Substitutions in an antibody Fv against an ArsR family regulator

The target is an ArsR family transcriptional regulator from a Candidatus Bathyarchaeota archaeon.

Target sequence: MNKLQEEDVLISIEDILSSRGRVRILKLLLEQEELNISAIMHKCALNYSAVVYHLGKLVEAGLVKEKRFGKIRIFKIDKNNPVNILLSRVFESLNRIDSSEYKVNDRY

Starting Fv, numbered sequentially along its heavy (H:) and light (L:) chains: VH: QVQLVQSGAEVKKPGASVKVSCKASGYTFTPSDIHWVRQAPGQGLEWMGWIYPEEGYTNYAQKFQGRVTMTRDTSISTAYMELSRLRSDDTAVYYCARYITIWSGGRFTLTVYWGQGTLVTVSS VL: DIQMTQSPSSLSASVGDRVTITCRASQSIDDILNWYQQKPGKAPKLLIYAASNLQSGVPSRFSGSGSGTDFTLTISSLQPEDFATYYCQQNYGIPGTFGQGTKVEIK

A model of the two together, with the target as the first chain:
């Protein structure tokens, strides 16, 4: 395979979900809609390089959009992307399970 | 080409404070973060903390929490690191490093510019 | 904190030798790992970023590999200017931590 045309590579859901840091950022943005880089670094406990790396992949996948105001970078969830709609429902369901402290298997 | 010039060497007594400056010269379009790293004589590199100058966000290694303050003045492209309540084991060369991280066209790139280092000697 | 364990701490080698240095992270850092070279009295120099990407101007005898927790720096044919101390650094979490370093000395 020739890798000279990286913009031709589609990013699959497996690629999106393969990193804990990337999933944390995506979940955060699905919950809060938009944030600047400092907020993402703080809330996800990730260094600037890691945040830029993961946001780059999310933007290329069409899940997140970047807005710039001078040197300030703001990242916003693309609410119209059907993958985001499905993932939002998944994360909401998982938060409900976590709030109920699902105990059957974890307490043995 | 970005060049980082740090303030000169300092000799301090225990209990004092030191403030090291790091001035960026040259031209850059990209956001960056400034890391501060020290190296005691004959020892390895020790990360102290960083500042994201665009928004002033800082984070410090726990070892230095409460003793270190990192600031910047974006109008003169200068970052500062101040370490208080100095001890003899704070004797080290203190480096600033500018990390320029870019995601463009599906590619992640990093460039790091280091200052020349500032020797801080703490002795009684 | 993410701890970086680098080995060996030192090694002796001759010009032309293949040198391998390893770095292990205490948790996954994806591939966000840097390799630096440092000569006495000088600031460190970035060789490799994101585990395997060679910085502009760095000779092709340097290469990096790995992801997750286990990373390797390789110098395929050691040159006289390569005798230095090498550090890995994760720039994934907060704080961004360094390995203890590997001193490469002339045999």
């Amino acid at each position: 395979m020739n890798k000279l045309q990286e913009e031709d590579v589609l990013i699959s859901i497996e690629d999106i979900l393969s990193s804990r840091g990337r999933v944390r950022i995506l979940k955060l943005l699905l919950e809060q809609e938009e944030l600047n880089i400092s907020a993402i670094m703080h809330k996800c406990a990730l260094n600037y390089s890691a945040v830029v790396y993961h946001l780059g992949k999310l933007v290329e996948a069409g899940l997140v959009k970047e807005k710039r105001f001078g040197k300030i970078r703001i990242f916003k969830i693309d609410k119209n992307n059907p993958v985001n709609i499905l993932l939002s429902r998944v994360f909401e369901s998982l938060n409900r399970i976590d709030s109920s402290e699902y105990k059957v298997n974890d307490r043995y | 080409q970005v060049q980082l010039v740090q303030s000169g060497a300092e000799v301090k007594k225990p209990g004092a404070s030191v403030k090291v400056s790091c001035k960026a010269s040259g031209y850059t379009f990209t956001p960056s973060d400034i890391h501060w790293v020290r190296q005691a004589p004959g020892q390895g590199l020790e990360w102290m903390g960083w500042i994201y100058p665009e928004e002033g966000y800082t984070n410090y290694a726990q070892k230095f929490q409460g003793r270190v303050t990192m600031t910047r003045d974006t109008s003169i492209s200068t970052a500062y690191m101040e370490l208080s309540r100095l001890r003899s084991d704070d004797t080290a060369v203190y480096y600033c490093a500018r990390y320029i991280t870019i995601w463009s066209g599906g590619r992640f790139t990093l460039t790091v510019y280091w200052g020349q280092g500032t020797l801080v000697t703490v002795s009684s | 904190d993410i701890q970086m364990t680098q080995s060996p701490s030192s090694l002796s080698a001759s010009v032309g030798d293949r040198v391998t240095i390893t770095c292990r992270a205490s948790q996954s850092i994806d591939d966000i790992l840097n390799w630096y070279q440092q000569k006495p009295g000088k600031a460190p120099k970035l060789l490799i970023y994101a585990a395997s990407n060679l910085q502009s101007g760095v000779p092709s005898r340097f290469s990096g590999s790995g992801s997750g927790t286990d990373f390797t720096l390789t110098i395929s044919s050691l040159q006289p200017e390569d005798f230095a101390t090498y550090y890995c650094q994760q720039n994934y979490g907060i704080p961004g931590t360094f390995g203890q370093g590997t001193k490469v000395e002339i045999k």

Every structure and outcome here comes from a model's prediction, and none from an experiment.

We begin with H:glutamate 55 to tyrosine and H:tyrosine 57 to lysine, both in CDR-H2. Computed binding goes down. H:Glu55 hydrogen-bonds to the target's Ser38 and touches its Ile72, while H:Tyr57 covers its Ser38, Met41 and His42 and hydrogen-bonds to that histidine. The new tyrosine merely rests against Ser38, and the lysine hardly reaches His42. Losing the hydrogen bonds and the ring's broad contact probably explains the drop.

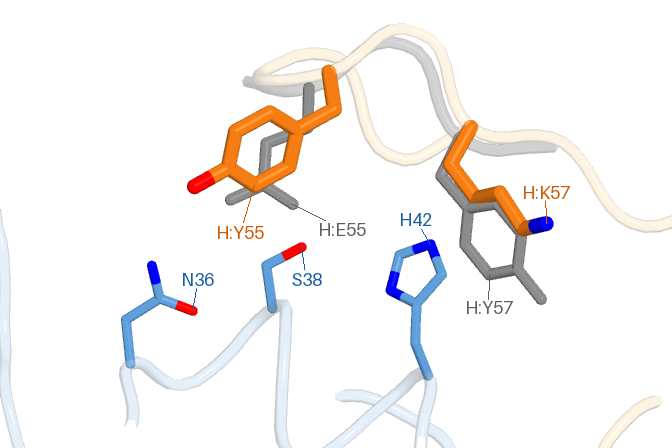
H:glutamate 55 to tyrosine and H:tyrosine 57 to lysine, with the old binder laid onto the new pose, old side chains gray, new ones orange, and target Asn36, Ser38 and His42 blue. Dashes in these pictures mark polar contacts in a single prediction; a bond that most other predictions lack is treated as absent in the text.

Next come H:phenylalanine 108 to proline in CDR-H3 and L:aspartate 30 to threonine in CDR-L1. Computed binding goes down here too. The proline still meets target Tyr53, but the threonine only leans on target Ser19, where the aspartate hydrogen-bonds to both Ser19 and His54. The whole pose also shifts, so we cannot assign the loss to either substitution.

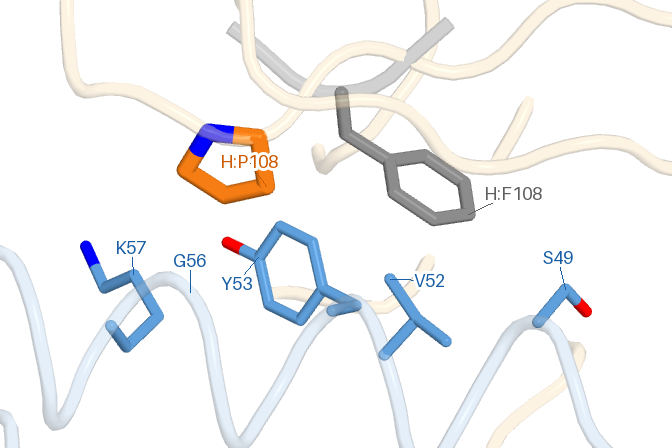
H:phenylalanine 108 to proline, near target Val52, Tyr53 and Lys57.

With H:tyrosine 57 to tryptophan and L:tyrosine 92 to aspartate, computed binding holds about level. The tryptophan keeps a ring against target Met41 and His42. In CDR-L3, the aspartate gives up the tyrosine's hydrogen bonds to the backbone of target Gly21 and Asn47, and only grazes Leu46 and His54. A new hydrogen bond from H:Asp33 to the backbone of target Tyr48 may compensate. Neither substitution is kept.

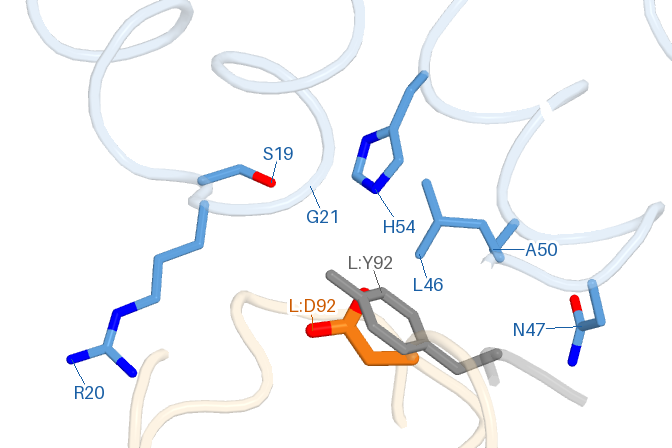
L:tyrosine 92 to aspartate, near target Gly21, Leu46, Asn47 and His54.

Now take H:glutamate 55 to proline with H:tyrosine 57 to lysine. This pair sends computed binding down. The proline scarcely meets target Ser38, and the lysine again makes little contact with target His42. Both variants with this lysine strip hydrogen bonds from the same patch, although neither separates position 55 from position 57.

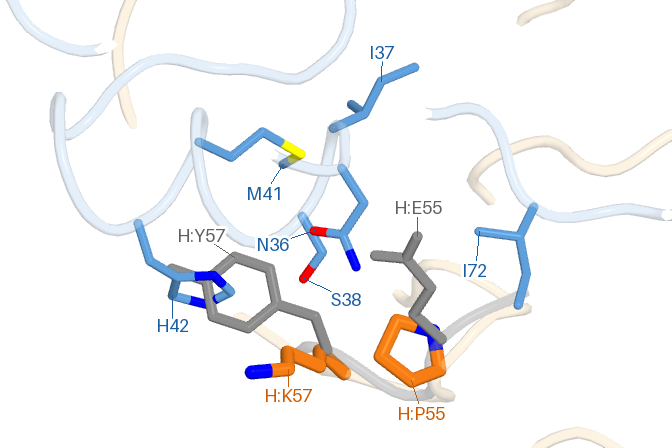
H:glutamate 55 to proline and H:tyrosine 57 to lysine, beside target Ser38, Met41 and His42.

In CDR-H1 we have H:aspartate 33 to leucine, and computed binding goes down sharply. The aspartate lies against target Tyr48. With leucine, the complex cannot be placed reliably, so there are no new contacts to interpret. The site may need a small polar side chain, but that is an inference.

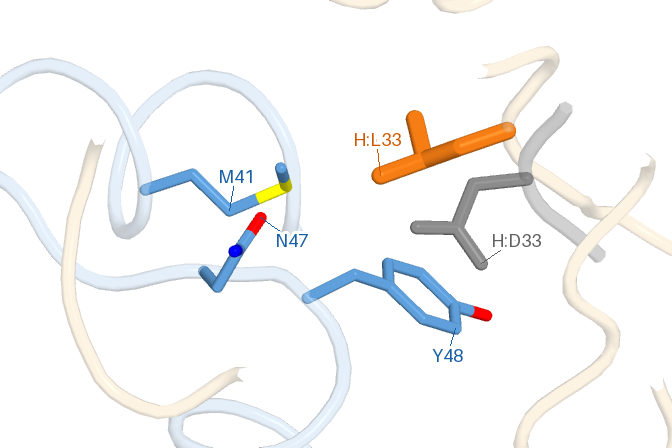
H:aspartate 33 to leucine, with target Met41, Asn47 and Tyr48.

The next variant combines L:aspartate 30 to glutamate with L:asparagine 91 to aspartate. Computed binding goes up. Both positions keep their hydrogen-bond partners on the target: Ser19 and His54 for L:Glu30, and Asn47 and Ser49 for L:Asp91 in CDR-L3. Elsewhere, H:Trp50 gains a hydrogen bond to target Asn47, and H:Trp103 loses touch with target Glu60. Glutamate's longer reach or aspartate's charge might improve the existing bonds, though neither is tested alone. This variant replaces the start as the parent sequence.

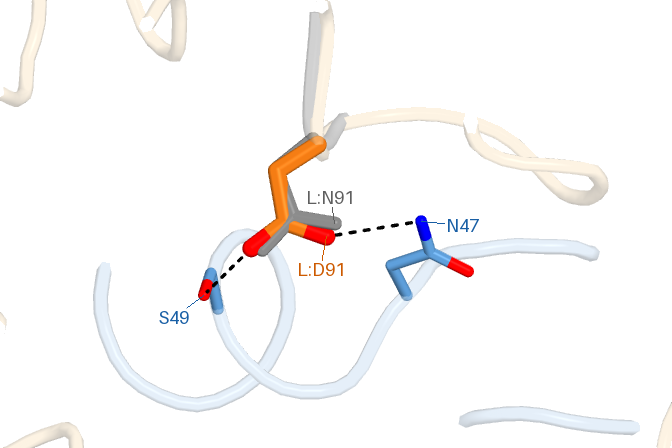
L:asparagine 91 to aspartate, beside target Asn47 and Ser49.

Changing H:leucine 110 to phenylalanine in CDR-H3 leaves computed binding about where it was. Either residue only brushes target Ser49, so the larger ring seems to find little to hold. Added contacts at H:Tyr57 and L:Glu30 bring no clear benefit, and the leucine stays.

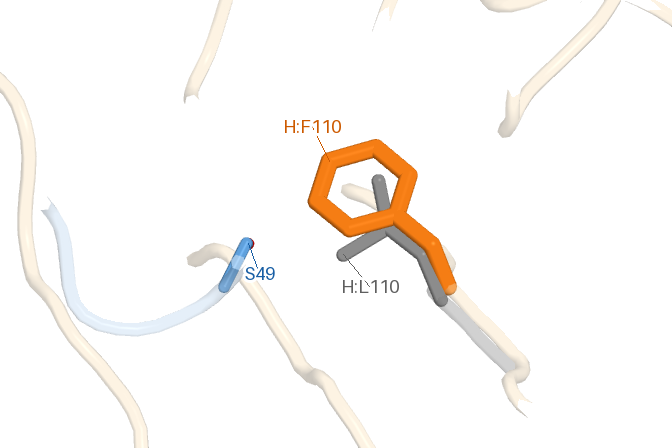
H:leucine 110 to phenylalanine, near target Ser49.

In the same loop, consider H:threonine 101 to proline. Computed binding goes up. Both residues sit against target Tyr48, Ser49 and Val52, and the only difference elsewhere is that L:Tyr92 leaves target Ala50, so contacts do not explain the gain. Proline restricts the backbone and may hold the loop in a suitable shape. It joins the parent sequence.

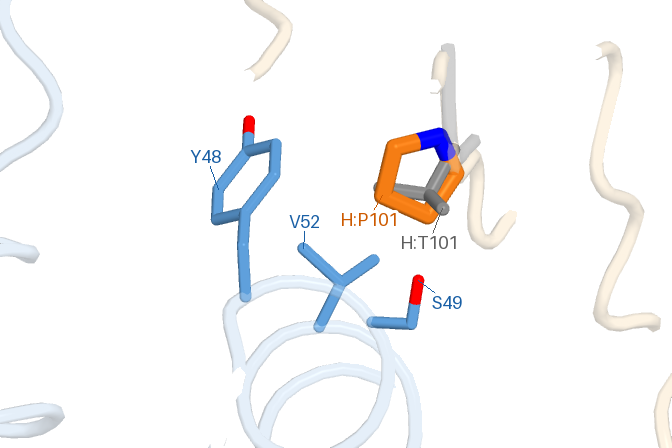
H:threonine 101 to proline, with target Tyr48, Ser49 and Val52.

When H:tyrosine 52 to asparagine comes with H:phenylalanine 108 to tyrosine, computed binding goes down a long way. In CDR-H2, H:Tyr52 lies across a hydrophobic patch of target Ile37, Met41 and Tyr48, whereas the small, polar asparagine just skims Ser38. H:Tyr108 keeps target Tyr53 but loses Val52, and H:Glu55 loses its bond to the backbone of target Ser38. The uncovered patch is a likely cause, though the pairing prevents a firm verdict.

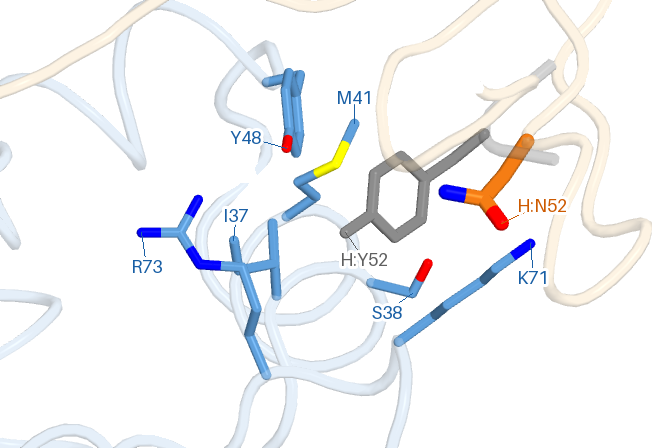
H:tyrosine 52 to asparagine, among target Ile37, Ser38, Met41 and Tyr48.

Over in CDR-L3, L:glycine 96 to threonine makes little difference to computed binding. Both residues have only marginal contact with target Asn47, so the added hydroxyl finds no steady target partner. L:Asp91 loses its hydrogen bond to that asparagine, and the parent sequence keeps glycine.

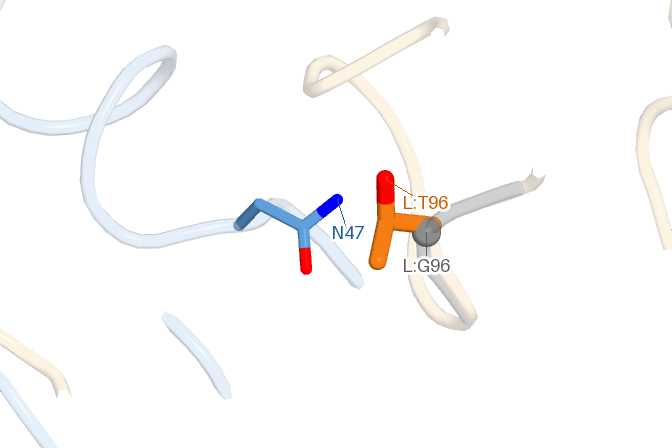
L:glycine 96 to threonine, near target Asn47.

Then we have H:tryptophan 103 to phenylalanine with L:tyrosine 92 to phenylalanine. Computed binding is essentially unchanged. In CDR-H3, the smaller ring still covers target Tyr53, Gly56 and Lys57, but loses Glu60 and the hydrogen bond to the Gly56 backbone. L:Phe92 retains target Leu46 and the backbone bond with Asn47, which needs no hydroxyl. The rings seem to matter more than their polar groups. The pair is not carried forward.

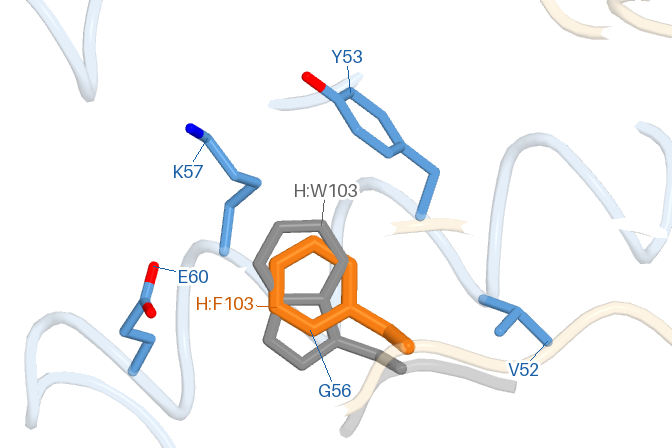
H:tryptophan 103 to phenylalanine, alongside target Tyr53, Gly56, Lys57 and Glu60.

After L:isoleucine 94 to leucine, computed binding again stays level. These similar hydrophobic residues both contact target Ala45 and Leu46 and share a backbone hydrogen bond with Ala45. Leucine also reaches Asn47, while L:Glu30 and L:Asp31 lose hydrogen bonds to target Gly21 and Tyr53, respectively. Isoleucine remains.

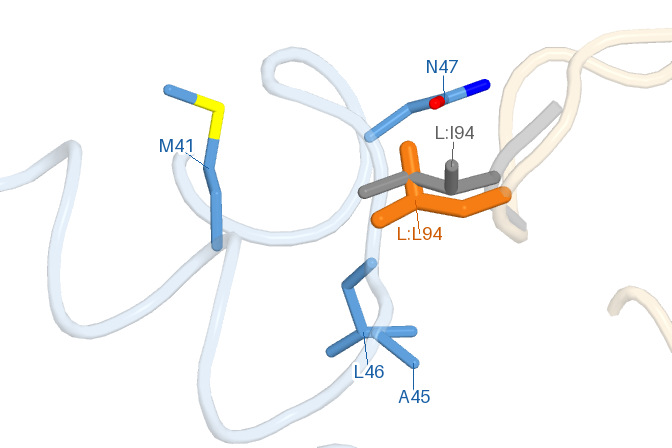
L:isoleucine 94 to leucine, with target Ala45, Leu46 and Asn47.

Now we pair H:serine 32 to aspartate, in CDR-H1, with H:leucine 110 to aspartate. Computed binding goes down steeply. The old residues hardly engage the target, whereas H:Asp32 hydrogen-bonds to its Tyr48 and H:Asp110 to its Ser49. Those bonds may fail to repay the cost of taking charged groups out of water, especially with H:Asp33 and L:Asp91 already at this patch. H:Glu55 also loses contact with target Asn36 and its bond to the Ser38 backbone.

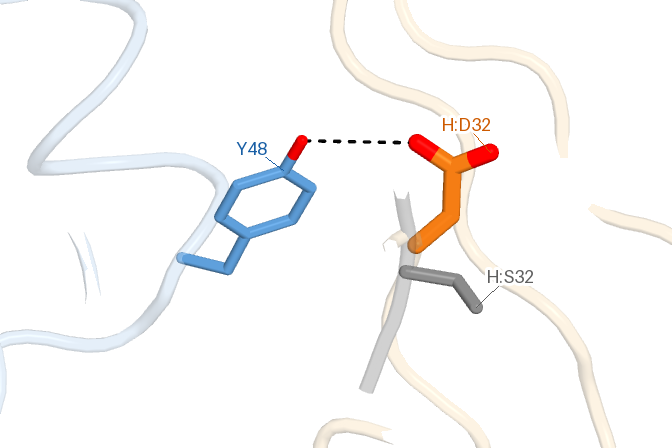
H:serine 32 to aspartate, beside target Tyr48.

Our next pair is H:tryptophan 50 to histidine, in CDR-H2, and H:tryptophan 103 to phenylalanine. Here computed binding goes up. H:Trp50 rests on target Met41 and hydrogen-bonds to Asn47, while the histidine only grazes Met41. H:Phe103 spans target Tyr53, Gly56, Lys57 and Glu60 without tryptophan's hydrogen bond. Contacts thin out, so they do not explain the gain. The earlier level result with H:Phe103 hints at a role for the histidine, but neither substitution is isolated. Both enter the parent sequence.

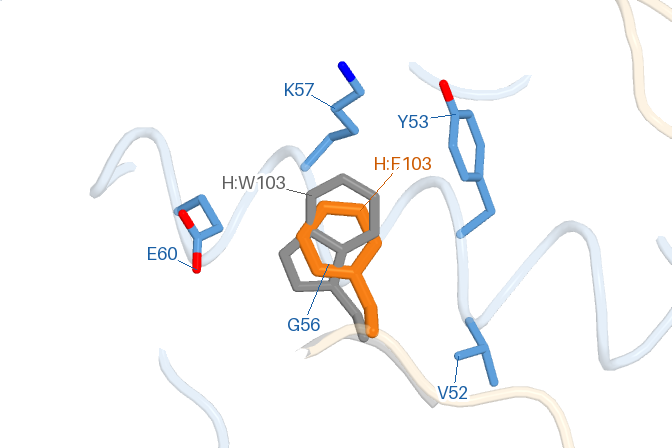
H:tryptophan 103 to phenylalanine, with target Val52, Tyr53, Gly56, Lys57 and Glu60.

For H:proline 31 to isoleucine with H:glycine 105 to aspartate, computed binding hardly moves. In CDR-H1, isoleucine keeps proline's contact with target Lys71 and adds Arg73, flexible side chains that may offer little hydrophobic reward. Position 105, in CDR-H3, has no lasting target contact either way. The parent sequence stands.

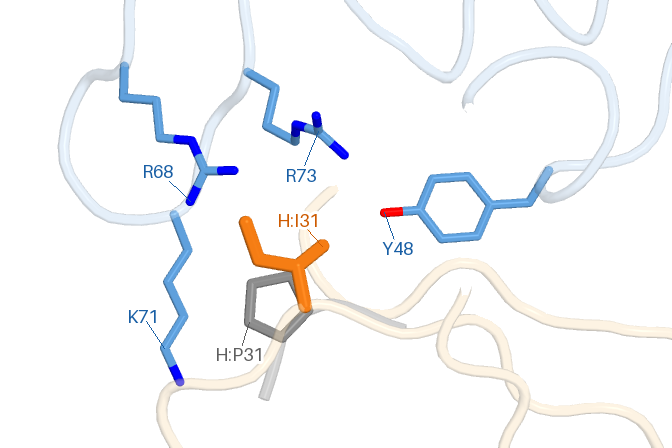
H:proline 31 to isoleucine, near target Tyr48, Lys71 and Arg73.

With H:phenylalanine 29 to leucine and H:proline 31 to phenylalanine, computed binding is much the same. Position 29 loses its backbone hydrogen bond to target Lys71. H:Phe31 trades that lysine for target Arg68 and Arg73 and bonds through its backbone to Tyr48, while H:Thr30 picks up Lys71. The exchanges appear to balance, and neither substitution is kept.

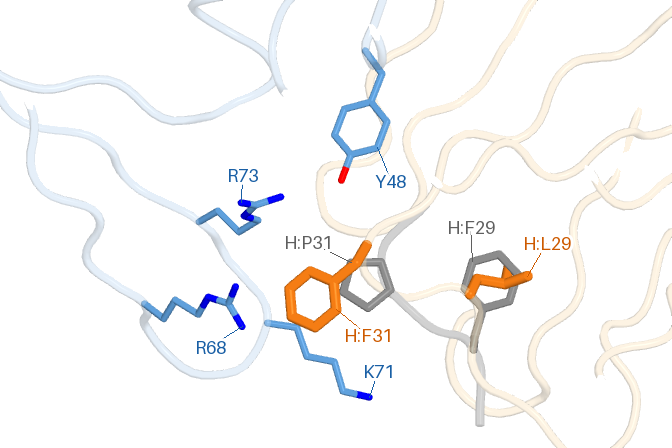
H:phenylalanine 29 to leucine and H:proline 31 to phenylalanine, near target Tyr48, Arg68, Lys71 and Arg73.

The best design overall therefore carries L:aspartate 30 to glutamate, L:asparagine 91 to aspartate, H:threonine 101 to proline, H:tryptophan 50 to histidine and H:tryptophan 103 to phenylalanine. Relative to the start, computed binding goes up by a large margin, and the interface is predicted with confidence.

Its sequence is: VH: QVQLVQSGAEVKKPGASVKVSCKASGYTFTPSDIHWVRQAPGQGLEWMGHIYPEEGYTNYAQKFQGRVTMTRDTSISTAYMELSRLRSDDTAVYYCARYIPIFSGGRFTLTVYWGQGTLVTVSS VL: DIQMTQSPSSLSASVGDRVTITCRASQSIEDILNWYQQKPGKAPKLLIYAASNLQSGVPSRFSGSGSGTDFTLTISSLQPEDFATYYCQQDYGIPGTFGQGTKVEIK

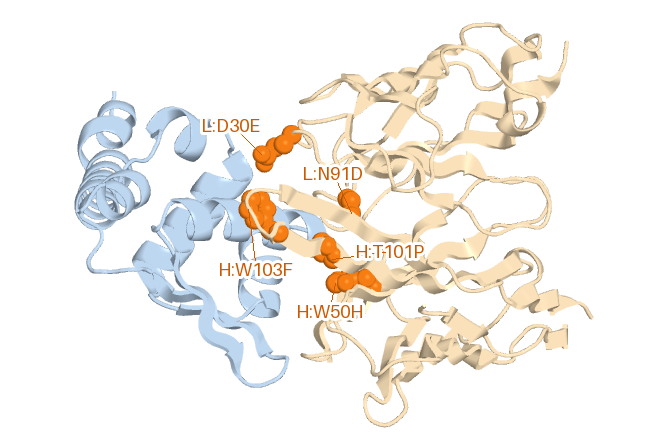
The whole final complex, with the target pale blue, the binder pale orange and side chains that differ from the start as orange spheres.

So what does this target want from a binder? The predictions favor aromatic rings over its helices: H:Tyr52 on target Ile37 and Tyr48, H:Tyr57 on Met41 and His42, H:Phe103 along the surface from Tyr53 to Glu60, and H:Phe108 beside Tyr53. They favor H:Pro101 against target Tyr48, Ser49 and Val52, and the smaller H:His50 when it accompanies H:Phe103. Around target Ala45 to Asn47, CDR-L3 supplies backbone hydrogen bonds and hydrophobic contact, with some freedom of side chain at L:Tyr92 and L:Ile94.

The favored acidic residues are precisely placed: H:Glu55 at target Asn36 and Ser38, L:Glu30 at Ser19 and His54, L:Asp91 at Ser49, and H:Asp33 beside Tyr48. The predictions argue against leucine in place of H:Asp33. From paired substitutions, they also caution against shrinking H:Tyr52, giving up H:Glu55 and H:Tyr57 together, combining H:Pro108 with L:Thr30, and crowding more aspartates around target Tyr48 and Ser49, even when those make new hydrogen bonds.